Client: The target is a BON domain-containing protein from Alphaproteobacteria, possibly just one domain of it. What does the site look like?

Consultant: It spans a helix, the loop and short helical turn after it, and a strand. All structures and outcomes here are computed, not measured, with each effect resting on a model's assessment of the interface.

Client: The target sequence is: MTVDETLQTNVLAELGCGPSVTAGHIGVTTKGGIVTLSGHVRNYMEKHAAERAAGRVKGVRTVVDQIEVRLPDHARRTDDESAATVVERLD

The starting nanobody is: QVQLAESGGGLVQAGGSLRLSCAASGRKPILPGMGWFRQAPGKERDFVAGISVFGGSAYYADSVKGRFTITRDNYKNTLYLQMDSLKPEDTAVYYCKGGDGPYKEGIIRTVWGQGTLVTVSS

The predicted pose of the binder on its target:
Amino acid sequence: MTVDETLQTNVLAELGCGPSVTAGHIGVTTKGGIVTLSGHVRNYMEKHAAERAAGRVKGVRTVVDQIEVRLPDHARRTDDESAATVVERLD
Amino acid sequence: QVQLAESGGGLVQAGGSLRLSCAASGRKPILPGMGWFRQAPGKERDFVAGISVFGGSAYYADSVKGRFTITRDNYKNTLYLQMDSLKPEDTAVYYCKGGDGPYKEGIIRTVWGQGTLVTVSS
């Protein structure tokens, strides 16, 4: 396996084995230590958790988080949709 | 599509032990990572433990550290949870979680088993 394939596999494993995403469809691409996350999750907390989980994987230099949040209309109080671009990283 | 089947649940007295198994089957039976979750009556499904297939890392919720051990047999495509020093608070339906998808294409989708009930009596 190439370095990029190994990195992708490790990111996939981290997303699969942890608490970060419990319902979702995540795409992972890797090139030169840059991990791009795509797909969708059900809320912003899962989006940020997935980004952080990917960032913990050894060899990841940068995470490009392109995950879309697809909400039930009434599910999140902080789901001010994309308007929350300056949301503090609360962990 | 990957299918997950849990087994090993049952009734046990506090202080006792159980070993849960989760057999993975389907077109791509080796998953990058797997984990255990549990759901007590009236509560949300909570993380218990997870393990990476390739990285070998194991993760545990604070409430089970030192009592539970997650392992995986890659030959059998089976995930295990050894539960020791069980407490009534551990009573729950335990679910196996995995990721499915064409990981060659970098895709992972969450897959759940049907659950196995663990009851710990005082």

Numbering runs sequentially along each chain, without an antibody scheme. Each design is compared with the parent sequence, the best so far.

Binder Pro32 in CDR1 rests on target Leu12 and Ala13, Met34 grazes target Gly16 and Cys17, and Tyr59 in CDR2 hydrogen-bonds to target Glu14 and lies against Cys17. Are Pro32Trp, Met34Val and Tyr59Asn together harmful or helpful?

Consultant: Harmful, the prediction says, and the model cannot place the nanobody reliably. Tryptophan may crowd the helix, or asparagine may lack tyrosine's reach, but the substitutions cannot be judged separately.

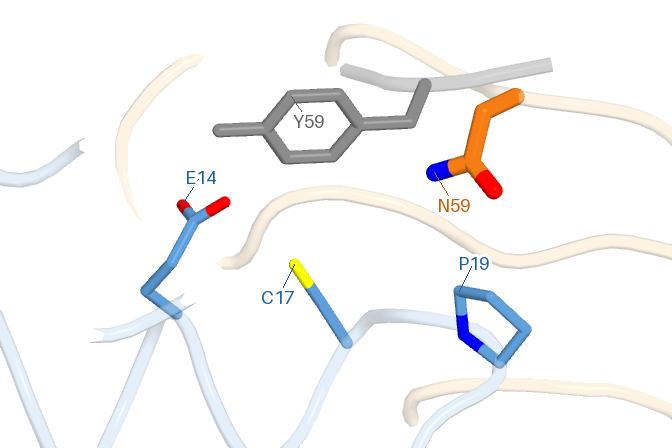
Tyr59Asn near target Glu14, Cys17 and Pro19, with the old side chain gray, the new one orange and target residues blue. Here and below, any dashes link polar atoms that lie close in one sampled model; only those that persist from model to model count as bonds in the text.

Client: Binder Gly33 skims target Ala13, Gly16 and Cys17. In CDR3, Ile107 touches target His25, while Thr110 touches target Thr22 and pairs backbones with Gly24. Your verdict on Gly33Ala, Ile107Arg and Thr110Asp: tighter, looser or the same?

Consultant: About the same, as modelled, so the parent sequence stays. The pose shifts, and Ala33 finds no steady partner. Arg107 hydrogen-bonds to the backbone of target His25, and Asp110 to that of Ala23 and Gly24. Losses elsewhere, including binder Pro32's contact with target Leu12, may offset these bonds.

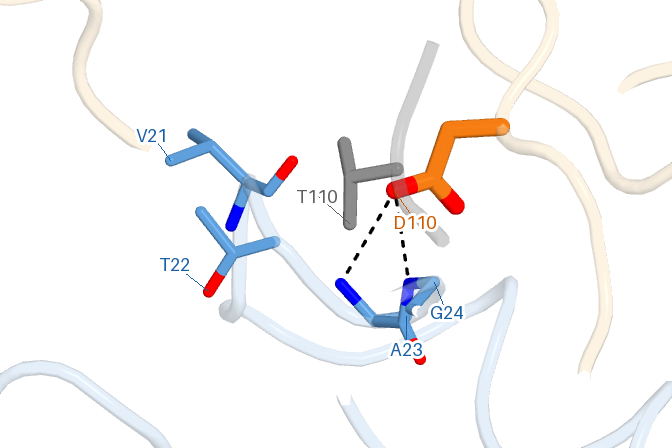
Thr110Asp beside target Val21, Thr22, Ala23 and Gly24.

Client: Binder Phe54 and Ser57 in CDR2 have no steady partners, and Ile107 touches target His25. Say what Phe54Ile, Ser57Arg and Ile107Arg do to the interaction.

Consultant: Nothing notable is predicted. In a shifted pose, Ile54 reaches target Asn10, Arg57 stays unengaged and Arg107 only brushes the target strand. Binder Lys97 loses its bonds to the target backbone, perhaps cancelling any gain.

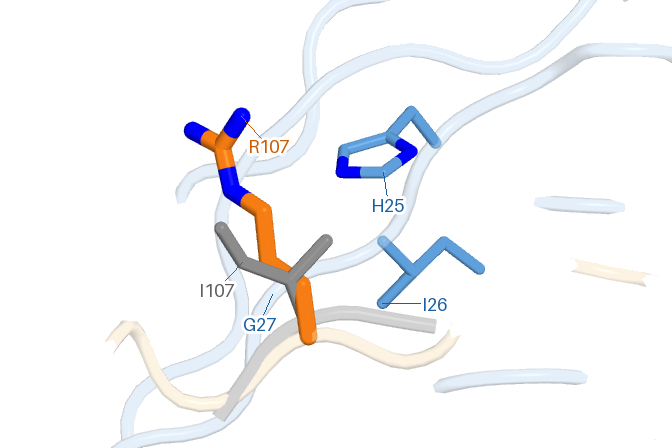
Ile107Arg beside target His25, Ile26 and Gly27.

Client: Binder Ser52 in CDR2 grazes target Ala13 and Cys17, Phe54 is unengaged, and Thr110 meets target Thr22 and Gly24. Are Ser52Asn, Phe54Ile and Thr110Asp likely to hurt?

Consultant: No, they are predicted to help, and this becomes the parent sequence. The pose moves. Asn52 hydrogen-bonds to target Asn10 and Glu14, Ile54 lies against target Thr9, Asn10 and Ala13, and Asp110 makes only light contact. An amide can both donate and accept hydrogen bonds, which plausibly suits this partly polar helix, though no substitution earns the credit alone.

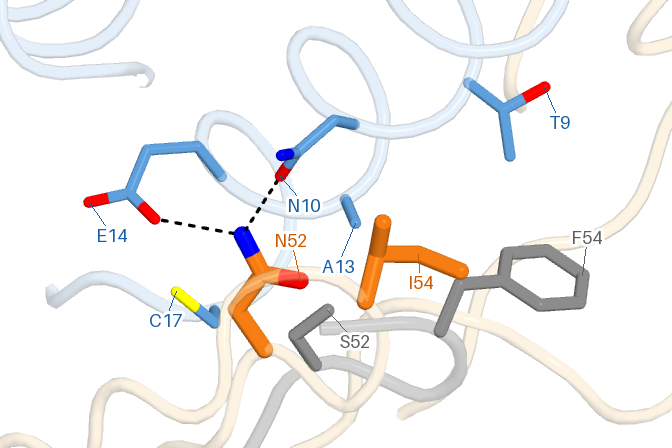
Ser52Asn and Phe54Ile with target Thr9, Asn10, Ala13, Glu14 and Cys17.

Client: Binder Gly50 in CDR2 just brushes target Cys17. What does Gly50Trp do to binding?

Consultant: It greatly weakens predicted binding, leaving no dependable pose. Glycine has no side chain, and probably leaves room for the end of the target helix that a large ring would take away.

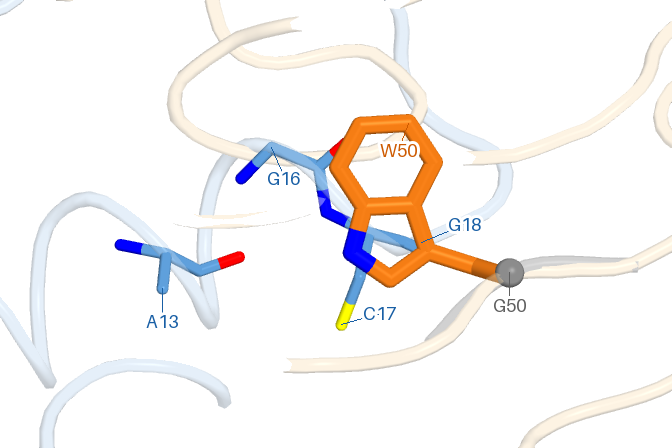
Gly50Trp overlaid on the parent pose, near target Ala13, Gly16, Cys17 and Gly18.

Client: Binder Gly33 now skims target Ala13 and Gly16. Is Gly33Ala alone harmful or helpful?

Consultant: Very helpful, by the prediction, and it joins the parent sequence. The pose adjusts, and the new methyl group settles against both residues, probably filling a shallow hollow on the helix. The earlier design containing Ala33 lacked this contact and gained nothing, so the benefit seems to depend on its surroundings.

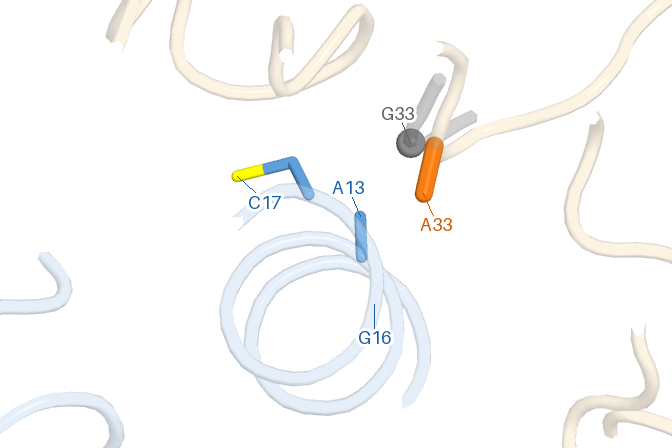
Gly33Ala with target Ala13, Gly16 and Cys17.

Client: Binder Pro32 now touches target Thr9. Tyr59 hydrogen-bonds to target Glu14 and Arg56 and lies against Cys17 and Gly18, while Tyr103 in CDR3 has no steady partner. With Pro32Phe, Tyr59Glu and Tyr103Lys, is binding tighter, looser or the same?

Consultant: Much looser, as computed, with no trustworthy pose. Glutamate removes the ring and puts negative charge near target Glu14. That is one plausible cause, and the bulk of Phe32 is another.

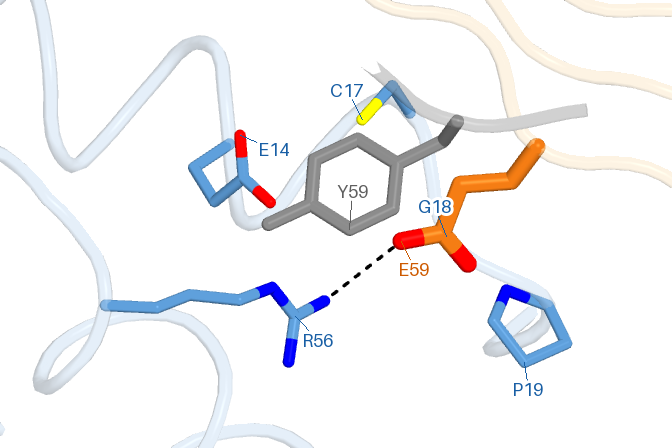
Tyr59Glu among target Glu14, Cys17, Gly18, Pro19 and Arg56.

Client: Binder Tyr59 has those same contacts. In CDR3, Lys97 hydrogen-bonds to the backbone of target Gly16, and Ile108 rests on target Leu12. Say what Tyr59Ile, Lys97Leu and Ile108Gln do.

Consultant: They sharply loosen the modelled interaction, and no clear pose emerges. Two hydrogen-bonding side chains become hydrocarbons and a hydrophobic one turns polar, so any of them could mismatch its partner.

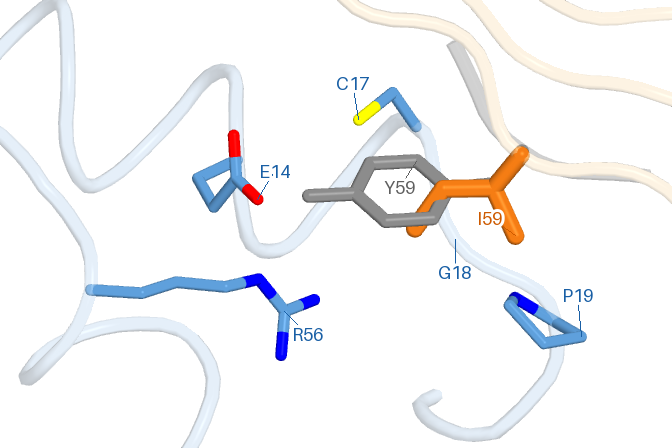
Tyr59Ile overlaid on the parent pose, near target Glu14, Cys17, Gly18, Pro19 and Arg56.

Client: Binder Ser57 lightly touches target Glu14. Is Ser57Arg likely to hurt?

Consultant: Yes, it is predicted to hurt badly. The pose shifts, and arginine forms no salt bridge with Glu14 or any other steady contact. The contacts do not explain so large a loss, especially as an earlier combination tolerated Arg57.

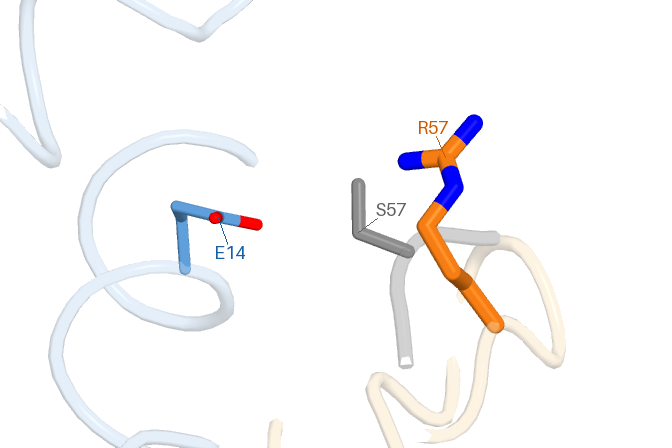
Ser57Arg near target Glu14.

Client: Binder Ile54 lies on target Thr9 and Asn10, and Tyr59 bonds to target Glu14 and Arg56. What do Ile54Glu and Tyr59Glu do to binding?

Consultant: They weaken it greatly in the prediction, leaving the placement uncertain. Both swap packing surface for negative charge, facing a helix that already carries Glu14. Repulsion and lost packing could each contribute.

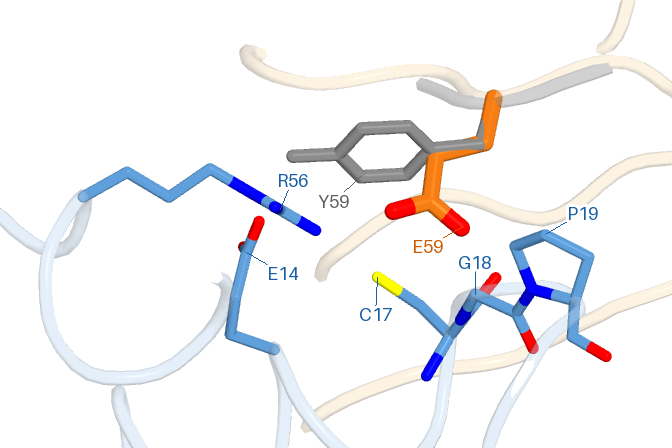
Tyr59Glu overlaid on the parent pose, near target Glu14, Cys17, Gly18, Pro19 and Arg56.

Client: Binder Ser57 grazes target Glu14, Gly106 in CDR3 pairs backbones with target Val28, and Ile107 grazes target Leu12. Are Ser57Pro, Gly106Glu and Ile107Val harmful or helpful?

Consultant: Very harmful, according to the model, which finds no reliable pose. Proline may distort CDR2, and replacing a flexible glycine may disturb the pairing with the target strand.

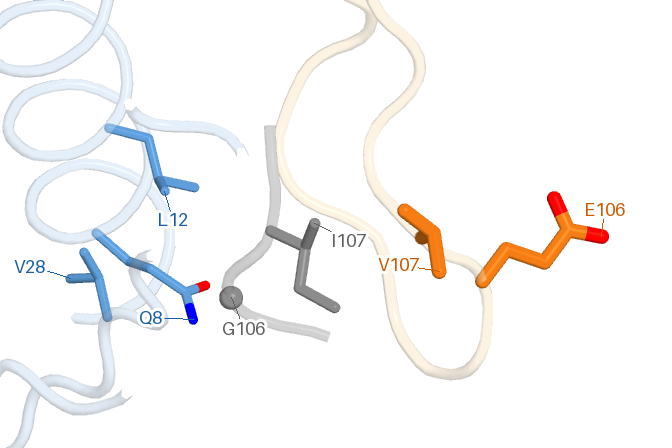
Gly106Glu and Ile107Val overlaid on the parent pose, near target Gln8, Leu12 and Val28.

Client: Binder Pro32 touches target Thr9, and Ile107 grazes target Leu12. Your verdict on Pro32Ile and Ile107Arg?

Consultant: Tighter, as predicted, and both enter the parent sequence. Ile32 covers target Leu12 and Ala13. Arg107 hydrogen-bonds to the backbone of target Gly24 and His25 and lies along Ile26 and Gly27. The pose shifts, bringing binder Phe37 onto target Pro19, Ser20 and Val21, while binder Asn52 and Ile54 lose target Asn10. Hydrophobic packing and backbone bonds may both contribute, although Arg107 brought no net gain in earlier combinations.

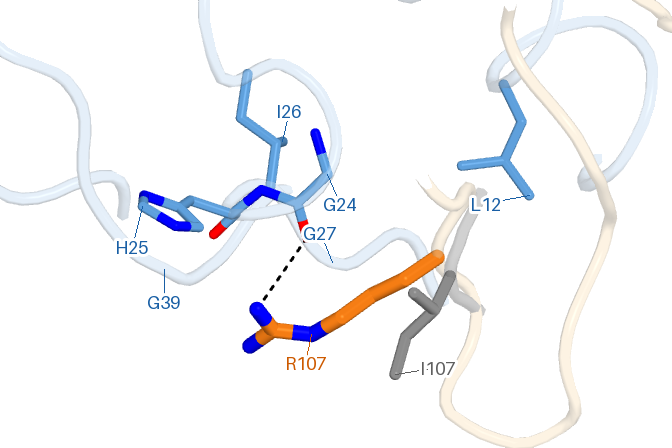
Ile107Arg with target Leu12, Gly24, His25, Ile26, Gly27 and Gly39.

Client: Binder Ile51 in CDR2 brushes target Cys17, and Pro102 in CDR3 touches target Thr9. Asp110 now rests on target Thr22 and bonds to the backbone of Ala23 and Gly24. Say what Ile51Pro, Pro102Ile and Asp110Asn do.

Consultant: They loosen the predicted interaction severely, with no settled pose. Moving prolines can reshape both loops, and asparagine may accept backbone hydrogen bonds less well than aspartate. The causes cannot be separated.

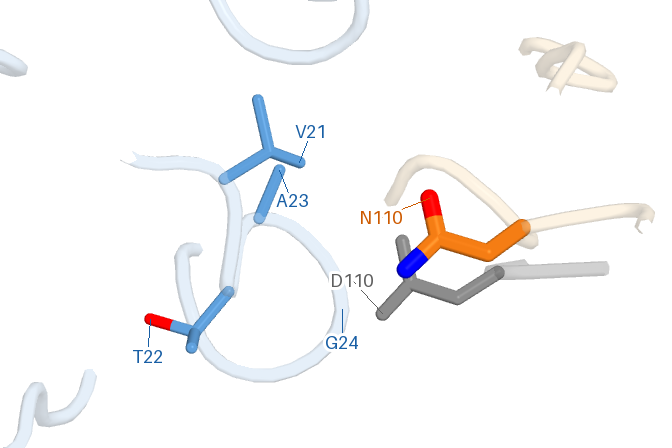
Asp110Asn beside target Val21, Thr22, Ala23 and Gly24.

Client: Binder Ile108 sits against target Leu12 and Ala23. Is Ile108Thr likely to hurt?

Consultant: Yes, a loss is predicted. Threonine keeps Leu12, but both it and binder Asp110 lose their packing against target Ala23. A smaller, more polar side chain probably fills this hydrophobic space less well.

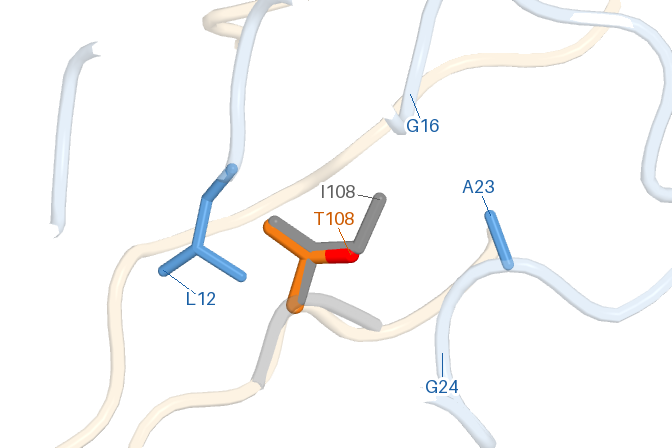
Ile108Thr with target Leu12, Gly16, Ala23 and Gly24.

Client: Binder Ile32 covers target Leu12 and Ala13, and Gly50 brushes target Cys17. What do Ile32Leu and Gly50Trp do to binding?

Consultant: They weaken modelled binding greatly. Leu32 keeps only Ala13. Trp50 touches target Ala13, Glu14, Cys17 and Gly18, but binder Ala33, Phe37 and Tyr59 each lose a contact. The ring seems to wedge in at its neighbors' expense, consistent with its poor showing alone.

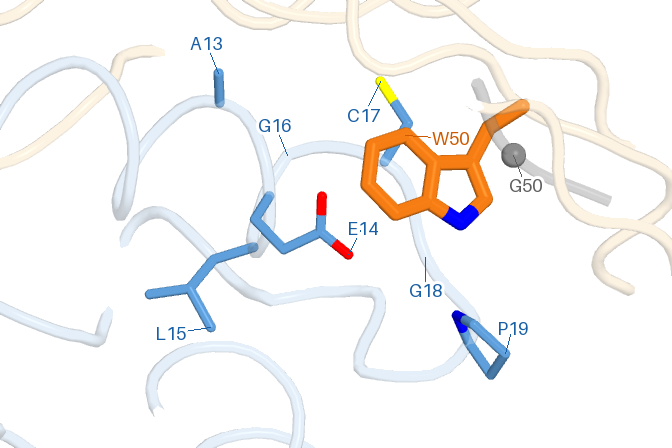
Gly50Trp against target residues Ala13 through Pro19.

Client: Binder Ile32 rests on target Leu12 and Ala13, while Arg107 and Asp110 bond to the target backbone from Ala23 to His25. Are Ile32Gly, Arg107Thr and Asp110Val harmful or helpful?

Consultant: Very harmful, the prediction suggests, with no credible pose. Glycine gives up the packing, threonine lacks arginine's reach, and valine's side chain cannot hydrogen-bond. Any of these could matter.

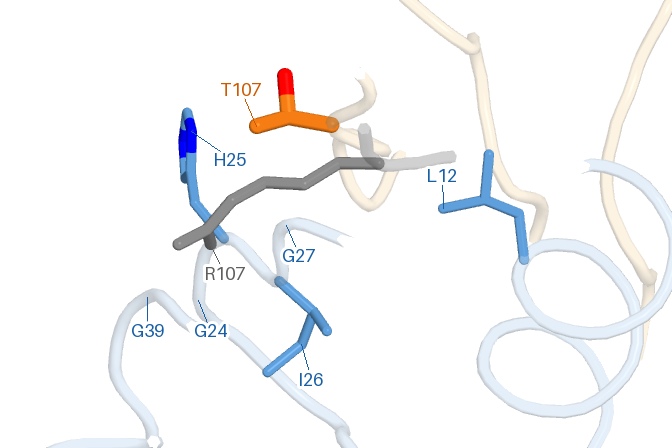
Arg107Thr near target Leu12, Gly24, His25, Ile26, Gly27 and Gly39.

Client: Binder Arg109 in CDR3 has no steady target contact now. Does Arg109Pro make binding tighter, looser or the same?

Consultant: Much looser, as modelled. Proline has no steady partner either. Despite some new contacts elsewhere, binder Ile108 loses target Ala23 and Asp110 loses target Thr22. Proline restricts the backbone and lacks an amide hydrogen, so it probably misaligns its neighbors.

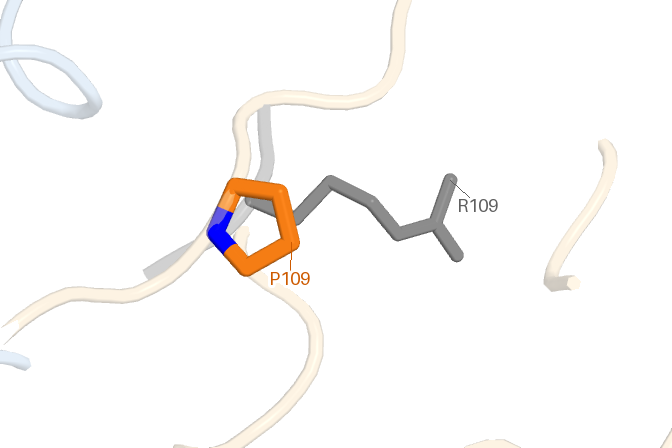
Arg109Pro, with no target residue close enough to draw.

Client: Binder Gly50 still just brushes target Cys17. Say what Gly50Arg does.

Consultant: It greatly loosens the computed interaction, and the pose becomes uncertain. As with tryptophan, the likely problem is too much bulk for the space.

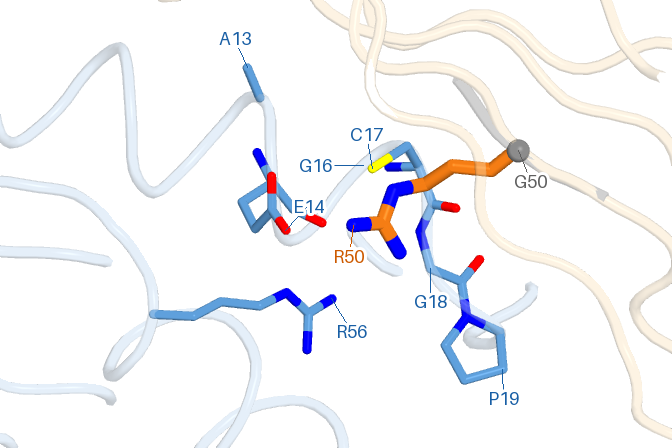
Gly50Arg overlaid on the parent pose, near target Ala13, Glu14, Gly16 through Pro19, and Arg56.

Client: Binder Lys97 now bonds to the backbone of target Ser20, Arg107 to that of Gly24 and His25, and Ile108 touches target Leu12 and Ala23. Are Lys97Tyr, Arg107Thr and Ile108Val likely to hurt?

Consultant: Yes, a large loss is predicted. Tyr97 touches target Gly16, Thr107 only skims the target, and Val108 keeps Leu12 alone. Binder Phe37 also loses target Pro19 and Ser20. Lost backbone bonds and thinner packing probably add up.

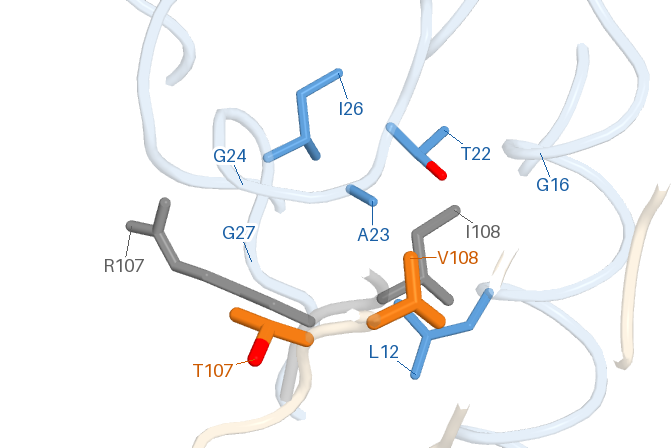
Arg107Thr and Ile108Val with target Leu12, Gly16, Thr22, Ala23, Gly24, Ile26 and Gly27.

Client: Which design comes out best?

Consultant: The one carrying Pro32Ile, Gly33Ala, Ser52Asn, Phe54Ile, Ile107Arg and Thr110Asp. It is predicted to bind far better than the start, with a confidently modelled interface. Its sequence is: QVQLAESGGGLVQAGGSLRLSCAASGRKPILIAMGWFRQAPGKERDFVAGINVIGGSAYYADSVKGRFTITRDNYKNTLYLQMDSLKPEDTAVYYCKGGDGPYKEGRIRDVWGQGTLVTVSS

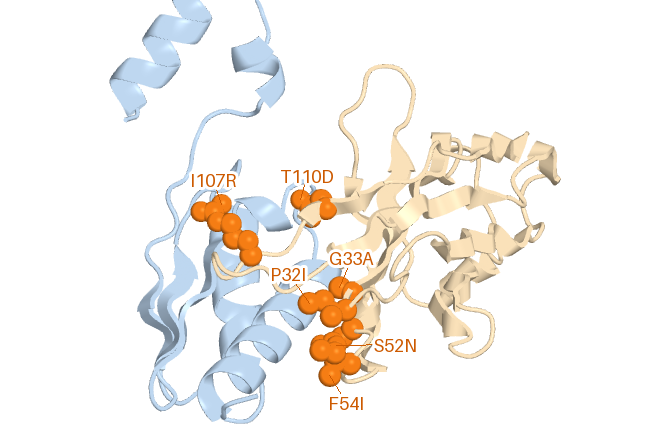
The whole complex, with the target pale blue, the binder pale orange and side chains that differ from the start as orange spheres.

Client: So what does this target want from a binder?

Consultant: Along the target helix, the predictions favor compact hydrophobic side chains: binder Ile32 on Leu12 and Ala13, Ala33 on Ala13, Gly16 and Cys17, Ile54 on Ala13, and Ile108 between Leu12 and Ala23. Binder Asn52 and Tyr59 supply hydrogen bonds to target Glu14, with the tyrosine also reaching target Arg56. Framework aromatics Phe37, Phe47 and Trp112 cover the target loop from Gly18 to Val21.

The target's exposed backbone takes hydrogen bonds from binder Lys97 at Ser20, Asp110 at Ala23 and Gly24, Arg107 at Gly24 and His25, and Gly106 at Val28.

Single substitutions give the clearest evidence. They favor alanine at binder position 33 and argue against bulk at 50, arginine at 57, threonine at 108 and proline at 109. Less certainly, since these came only in combinations, the predictions disfavor aromatics at 32 and replacing Tyr59 or Lys97.